# A minibinder on the ribosomal protein uS10: a design history

The surface covered by this binder combines a strand face with an adjoining loop. Greasy side chains lie along the strands, with positive charges around them, and the loop is rich in proline. The target is the bacterial small ribosomal subunit protein uS10, a component of the ribosome's small subunit. Every structure and every binding outcome described here was computed, not measured.

Target, uS10: MMQQNIRIRLKAFDHRTLDLSAKEIVSTAKRTGATVIGPVPLPTRIEKFTVNRSPHVDKKSREQFEIRTFKRVLDIVQPTPQTVDALMKLDLSAGVDVQIQVLG

Starting binder, 77 residues: GSLSFEDFLSQIRPISLSILADAIEDVLEDAEEEDDDEDSEAELAADIQEVIDNVGKTFREQVEEFREKGEALDENQ

In silico complex, binder last:
Amino acid sequence: MMQQNIRIRLKAFDHRTLDLSAKEIVSTAKRTGATVIGPVPLPTRIEKFTVNRSPHVDKKSREQFEIRTFKRVLDIVQPTPQTVDALMKLDLSAGVDVQIQVLG
Amino acid sequence: GSLSFEDFLSQIRPISLSILADAIEDVLEDAEEEDDDEDSEAELAADIQEVIDNVGKTFREQVEEFREKGEALDENQ
């Protein structure tokens, strides 16, 4: 039944929290007998925006901010039912967005 | 174990290529949200190269990890 690999995509604004969550997922998968490929760092997405302090900007938008989104991807190969159960119970940090894709 | 080095490579290589393809698609999707100028093309090429490099590095590290565990198990037996 669980012959299909699982691809996990992680995104966060804090690379330290992201890497800790990735490590916890990897450890959990390995502990339950699955093989893990990754985590592979993906290029950071950078979004820039301007914040105006008043409705009437008098010169130029000097207050530019950027938001960096860090990304990782990893595959869990041959997950067992225990692997899936453990991952579903895993309590990851609130700042980490986790996408789970069943391959195949 | 019954898993040879060649069997390990045949298992991990297709998975690494699948990750690479998926990661490149992600980079291409991000690029579609940006302007199509010459600076955007250079940034795209750099991002694609970064993905290639990172997948390659991960693959090599996992091959070396497999070799090291094989040596440790033989020594303990």

On the target, the strand residues in question are R7, R9, T35, V36, I37, R45, K71, V73, D75 and V77; the loop runs from G38 to P43. The binder met them with two helices. In helix 1, I12, I15 and I19 packed on the target's I37, while D22, D26, D30 and E33 formed salt bridges with its arginines and K71. In helix 2, D47, E50 and V51 packed on the target's P43, N54 hydrogen-bonded to the backbone of P41, and Q62 did the same at V36 and G38. The starting design was the first incumbent.

1. The first design carried Q to M at position 11 in helix 1, and D to N at position 47 and T to V at position 58 in helix 2. It was predicted to bind more tightly than the incumbent and replaced it. Q11 had only grazed the target's V77 and Q78, whereas M11 packed on V77. N47 still packed on the target's P43, and V58 on its V40. Swapping polar side chains for greasy ones beside valines probably helped, though the three mutations were not separated.

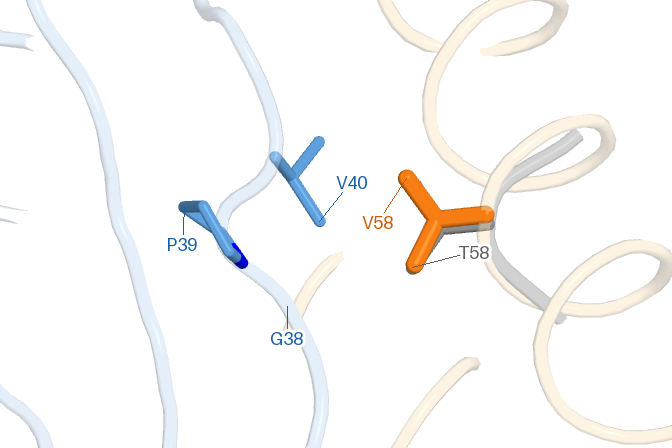
T to V at binder position 58, near target residues G38, P39 and V40, with the old side chain gray, the new one orange and the target blue. Here and below, any dashes link polar atoms that lie close in one sampled model; a bond that most other predictions lack is treated as absent in the text.

2. Next came three mutations in helix 1: F to L at position 5, I to A at position 12 and I to V at position 15. This design scored above the incumbent in predicted binding and took its place. Residue 5 had no steady contact before or after. A12 kept only a slight touch on the target's I37, but V15 held I37, D75 and V77, and M11 now reached I37 as well. D22 lost its salt bridge with the target's R7. Smaller side chains may have let the helix settle differently; which mutation mattered is unknown.

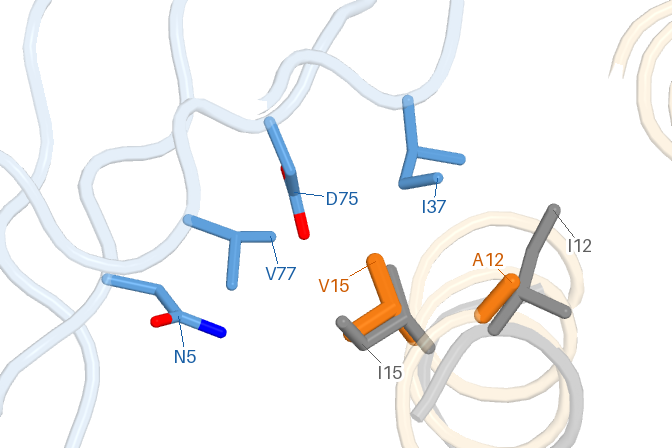
I to V at position 15 and I to A at position 12, with target residues N5, I37, D75 and V77.

3. I to T at position 19 and E to D at position 33, both in helix 1, were joined by N to E at position 54 in helix 2. The result was expected to be a far weaker binder, and the incumbent stayed. There, I19 packed on the target's I37, V40 and D75, E33 paired with R45, and N54 held the backbone of P41. The new design's pose was too uncertain to show what replaced these contacts. Threonine is smaller and more polar than isoleucine, which probably suits a greasy patch less well.

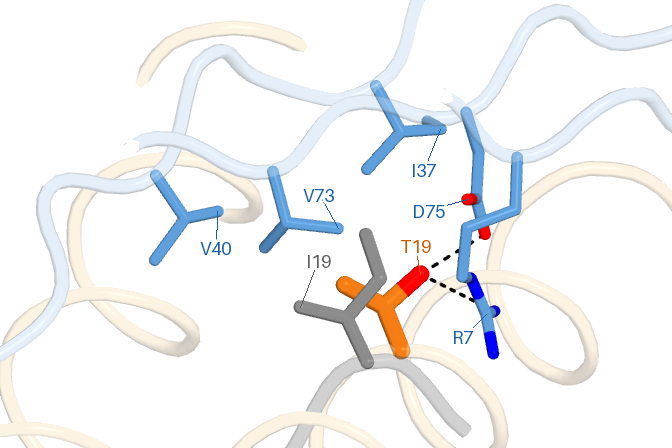
I to T at position 19, facing target residues R7, I37, V40, V73 and D75.

4. Here F became Y at position 8 in helix 1, and K became R at position 57 in helix 2. The design was predicted to bind more tightly and became the new incumbent. The contacts changed little: Y8 lightly touched the target's T35 and I37, where F8 had touched only I37, and R57 gained a faint contact with P41. Such small differences do not really explain the gain.

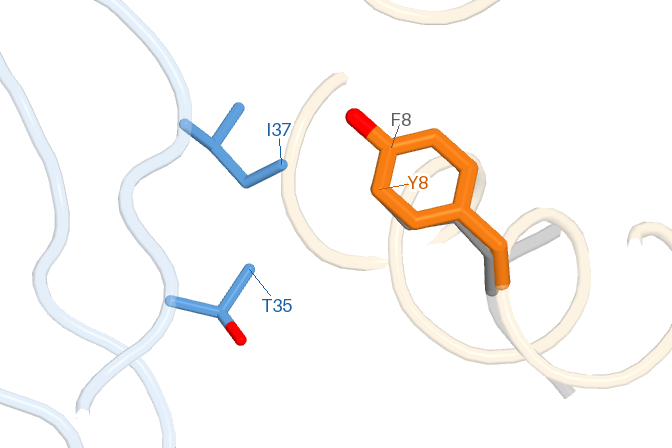
F to Y at position 8, beside target residues T35 and I37.

5. The mutations were A to V at position 23 in helix 1, with E to H at position 50 and Q to R at position 62 in helix 2. In predicted affinity this design fell far below the incumbent, which was kept. A23 had packed on the target's L42, E50 on P43, and Q62 had hydrogen-bonded to the backbone of V36 and G38. No reliable new contacts could be read. Arginine is longer than glutamine and charged, so it may not have fitted Q62's place.

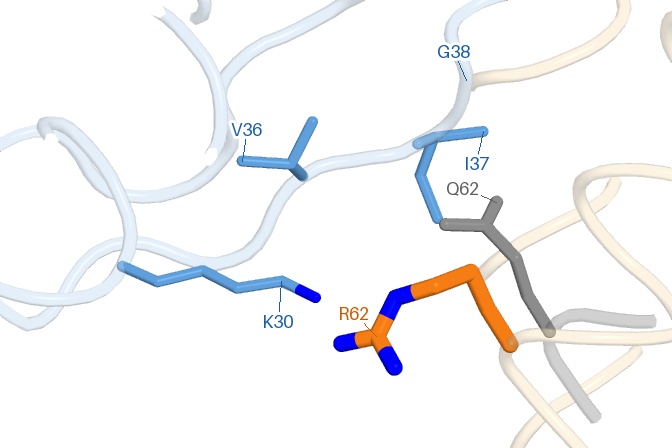
Q to R at position 62, laid onto the earlier design's pose, with target residues K30, V36, I37 and G38.

6. M to V at position 11 and I to E at position 19 altered helix 1, and N to Y at position 47 altered helix 2. It was a far poorer predicted binder, so the incumbent remained. M11 had covered the target's I37 and V77, I19 had packed on I37, V40 and D75, and N47 on P43. The new arrangement was not resolved with confidence. A glutamate at position 19 would put a negative charge among greasy residues and near the target's acidic D75, a likely penalty.

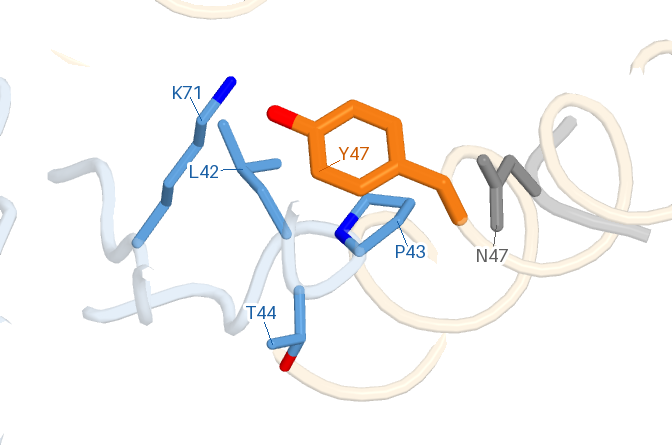
N to Y at position 47, laid onto the earlier design's pose, near target residues L42, P43, T44 and K71.

7. This design combined E to R at position 33 at the end of helix 1, E to D at position 34 in the following loop, and V to I at position 51 in helix 2. It was predicted to bind about as well as the incumbent, which was retained. E33 had paired with the target's R45; R33 set like charges close together, and D30 lost its bridge to K71. Residue 34 touched nothing steadily in either form, I51 still packed on P43, and V58 gained G38. Why the lost salt bridges cost so little is not clear from the contacts.

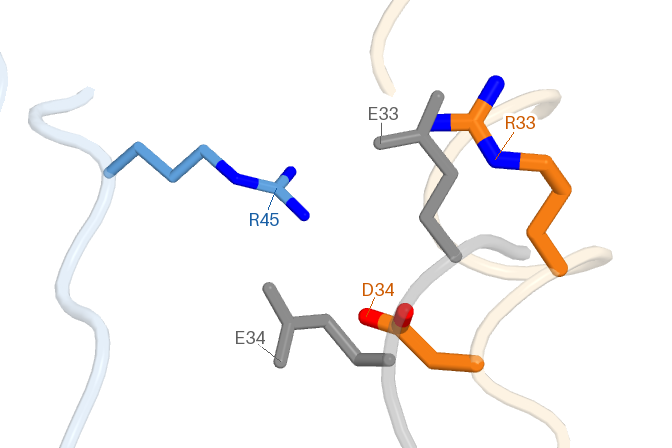
E to R at position 33 and E to D at position 34, with target residue R45.

8. L to M at position 3, in the loop before helix 1, was paired with I to L at position 19. Predicted binding was essentially unchanged, and the incumbent was not replaced. M3 brushed the target's T35, which L3 had not. L19 kept its packing on V40 and picked up V73, but gave up I37 and D75. Leucine is as greasy as isoleucine and similar in size, which probably explains why the change was tolerated.

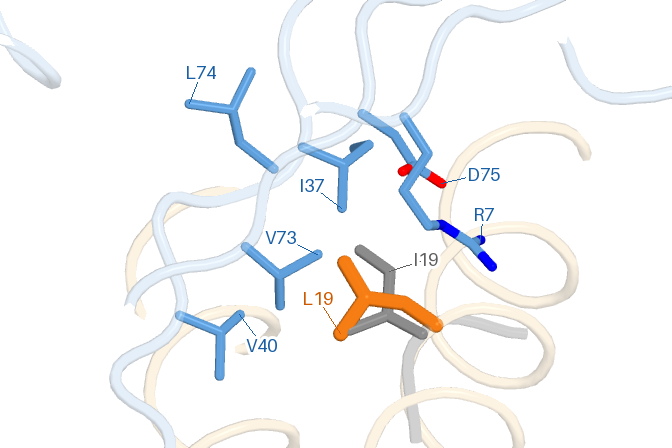
I to L at position 19, among target residues R7, I37, V40, V73, L74 and D75.

9. D to L at position 22 in helix 1 was combined with V to F at position 55 and R to F at position 57 in helix 2. The design was expected to bind far more weakly, and the incumbent held. D22 had packed on the target's R7 and bridged to R9; L22 packed on R7, R9 and V73 but could form no salt bridge. F55 still only grazed V40, and F57 lost the light contact with P41. Elsewhere, M11 exchanged I37 for T35 and A23 let go of L42. Losing a negative charge between two arginines is a likely part of the cost.

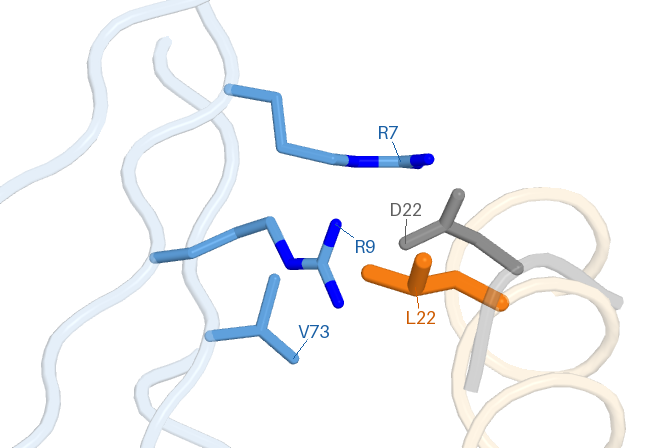
D to L at position 22, with target residues R7, R9 and V73.

10. Helix 1 received S to F at position 16 and D to E at position 22, and helix 2 received E to I at position 50. This design scored far below the incumbent in predicted binding and was set aside. S16 had lightly touched the target's I37, D22 had engaged R7 and R9, and E50 had packed on P43. The new contacts could not be assigned. D22E preserved the charge, so charge alone cannot account for the result; the bulk of F16 is one possible cause.

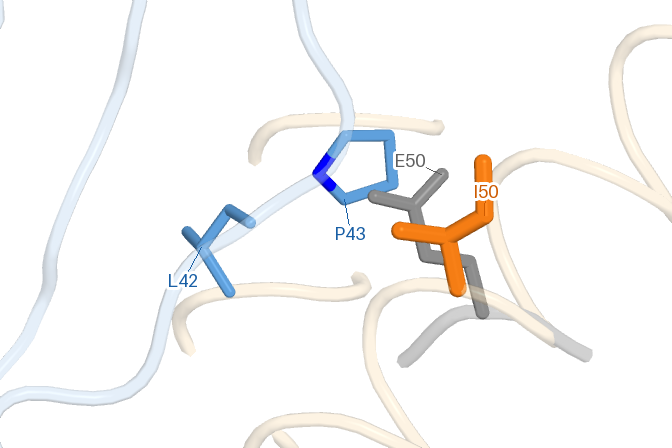
E to I at position 50, laid onto the earlier design's pose, near target residues L42 and P43.

11. Two mutations in helix 2 were tried together, V to I at position 51 and V to L at position 55. The pair made a poorer predicted binder, and the incumbent stayed in place. I51 packed on the target's P43 just as V51 had, L55 packed on V40 where V55 had only brushed it, and V58 added G38. The contacts grew, yet predicted binding fell, so they do not explain the loss.

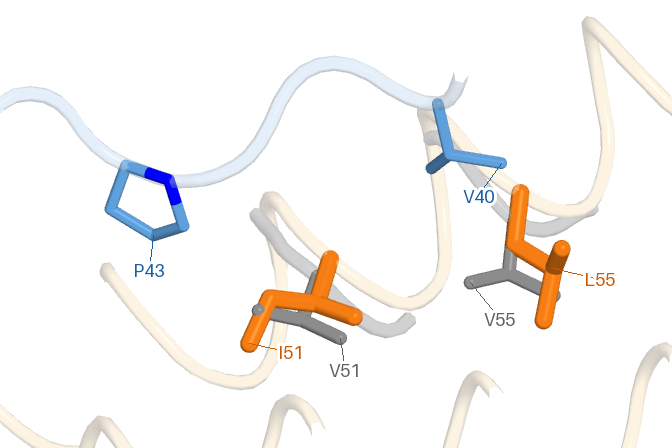
V to I at position 51 and V to L at position 55, facing target residues V40 and P43.

12. Both mutations lay in helix 1: D to A at position 22 and D to N at position 26. Predicted binding was far weaker than the incumbent's, and the incumbent was kept. D22 had bridged to the target's R9 and D26 to its K71. The new pose was unclear, but neither alanine nor asparagine carries the negative charge needed for those pairings, which probably contributed.

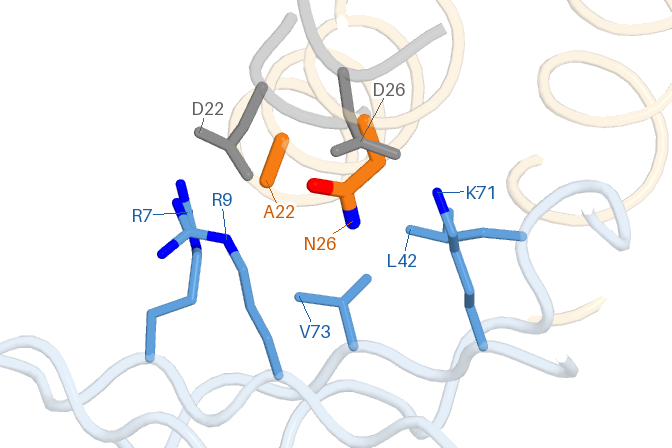
D to A at position 22 and D to N at position 26, laid onto the earlier design's pose, with target residues R7, R9, L42, K71 and V73.

13. I to N at position 19 and A to F at position 23 changed helix 1, while N to Y at position 54 changed helix 2. The design was predicted to be a far weaker binder, leaving the incumbent untouched. The incumbent had I19 on the target's I37, V40 and D75, A23 on L42, and N54 at P41. No trustworthy replacement contacts emerged. A polar asparagine in a greasy patch, and a bulky ring in place of a small alanine, are both plausible problems.

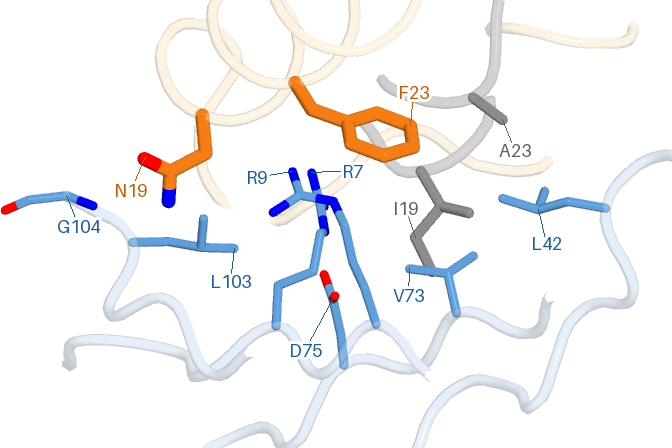
A to F at position 23 and I to N at position 19, laid onto the earlier design's pose, near target residues R7, R9, L42, V73, D75, L103 and G104.

14. Three helix 1 mutations came together: Y to F at position 8, I to T at position 19 and D to I at position 26. The design scored far below the incumbent in predicted binding, so nothing was carried forward. F8 packed on the target's T35 and I37 more fully than Y8 had. T19 exchanged its packing for hydrogen bonds to R7 and D75, and I26 kept only slight contact with L42 and K71. V58 gained G38, but M11 lost I37 and A23 lost L42. The missing greasy packing and salt bridge probably outweighed the gains.

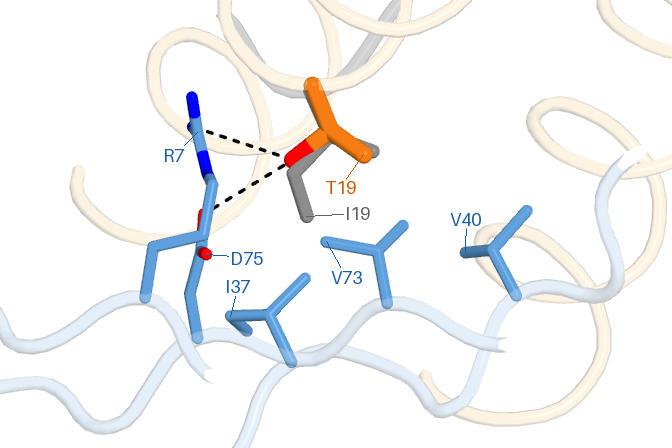
I to T at position 19, with target residues R7, I37, V40, V73 and D75.

15. M to Y at position 11 in helix 1 accompanied Q to H at position 62 in helix 2. It was expected to be a weaker binder, and the incumbent remained. Y11 kept the target's V77 but not I37. H62 packed on I37 and held the backbone of G38, but no longer that of V36. Each position gave up one contact, which may account for the loss, though their shares cannot be separated.

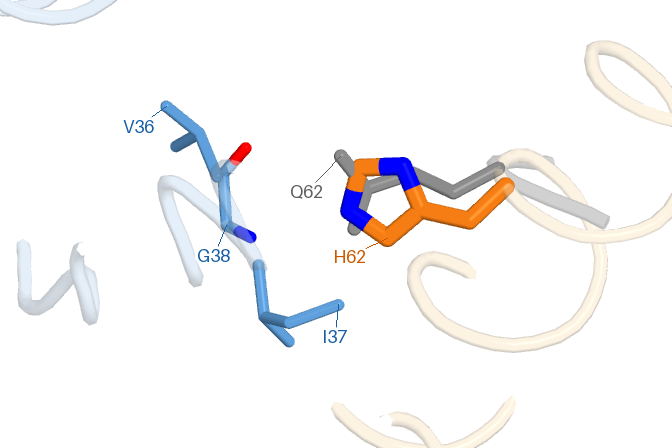
Q to H at position 62, beside target residues V36, I37 and G38.

16. I to W at position 19 and E to W at position 33 were made in helix 1, and R to I at position 57 in helix 2. The predicted binding was far weaker, and the incumbent stood. I19 had packed on the target's I37, V40 and D75, E33 had paired with R45, and R57 had lightly touched P41. The modelled pose was not dependable. Tryptophan is greasy but much larger than isoleucine, so size may have been the difficulty at position 19.

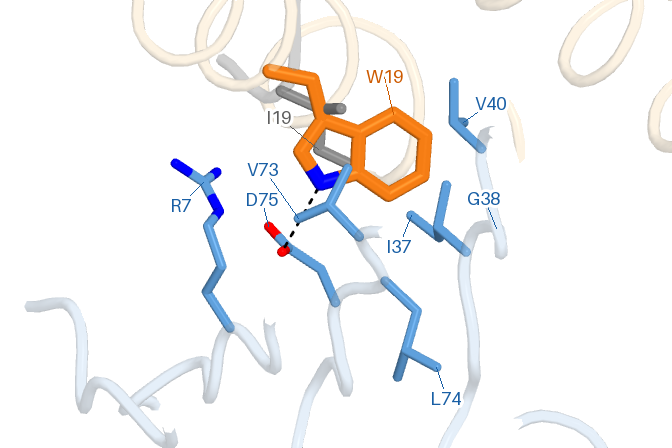
I to W at position 19, among target residues R7, I37, G38, V40, V73, L74 and D75.

17. This design took Y to F at position 8, V to I at position 15 and I to T at position 19, all in helix 1. It was a far poorer predicted binder than the incumbent, which was retained. F8 packed on the target's T35 and I37, and I15 held the same I37, D75 and V77 as V15. T19 again hydrogen-bonded to R7 and D75 without the former packing, and M11 lost I37. The lost greasy contact at position 19 is the likeliest reason, though not an isolated one.

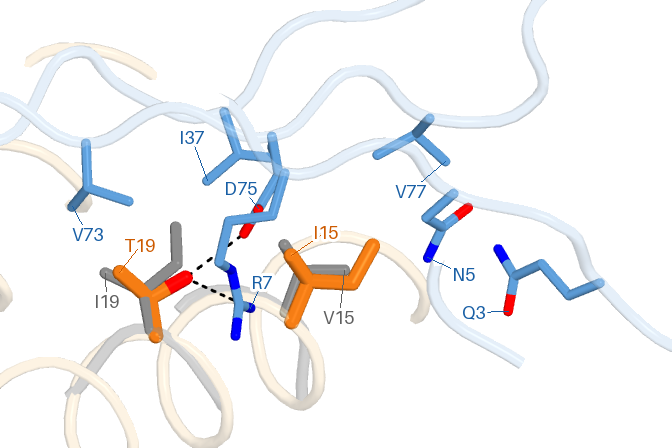
V to I at position 15 and I to T at position 19, with target residues Q3, N5, R7, I37, V73, D75 and V77.

18. I to F at position 19 and A to L at position 23 in helix 1 were joined by V to F at position 51 in helix 2. Predicted binding dropped far below the incumbent's, and the incumbent was kept. I19 had packed on the target's I37, V40 and D75, A23 on L42, and V51 on P43. The replacements' contacts could not be read with confidence. All three new side chains are greasy but larger, so crowding is a reasonable inference.

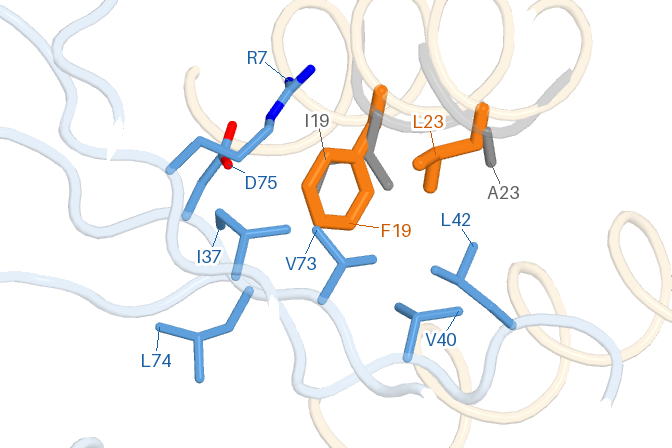
I to F at position 19 and A to L at position 23, facing target residues R7, I37, V40, L42, V73, L74 and D75.

The best design was therefore the incumbent set by the fourth design, which combined the mutations of the first, second and fourth. It was predicted to bind far more tightly than the starting binder.

Final binder: GSLSLEDYLSMARPVSLSILADAIEDVLEDAEEEDDDEDSEAELAANIQEVIDNVGRVFREQVEEFREKGEALDENQ

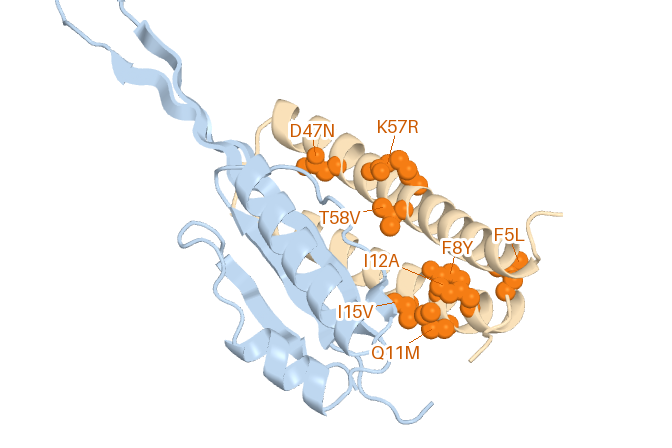
The whole final complex, with the target pale blue, the binder pale orange and the side chains that differ from the start shown as orange spheres.

What this target wants from a binder, as far as the predictions favor anything, is a greasy stripe on helix 1 flanked by acids, and a second helix that fits closely against the loop. Position 19 is the clearest case. Isoleucine or leucine kept predicted binding, while threonine, asparagine, glutamate, phenylalanine and tryptophan all appeared in far weaker designs, always with other mutations. Methionine at 11 and valine at 15 suit the target's I37 and V77; valine and tyrosine at 11 both came with losses.

Beside the target's R7, R9 and K71, the predictions favor aspartate at positions 22 and 26. Every replacement there accompanied a large loss, even glutamate at 22, though never alone. Position 33 is less certain: arginine was tolerated there despite facing the target's R45, while aspartate and tryptophan came in much weaker designs.

Near the target's L42, position 23 favors a small alanine; valine, leucine and phenylalanine all came with large losses. On helix 2, the predictions favor keeping N54 at P41, Q62 at the backbone of V36 and G38, and E50 against P43. V51 is also best kept, although isoleucine there was once neutral. Valine at 58 suits V40. The things to avoid are polar or oversized side chains at 19, lost acids beside the arginines and lysine, and bulk at 23. Because mutations were always made in groups, these are leanings, not proofs.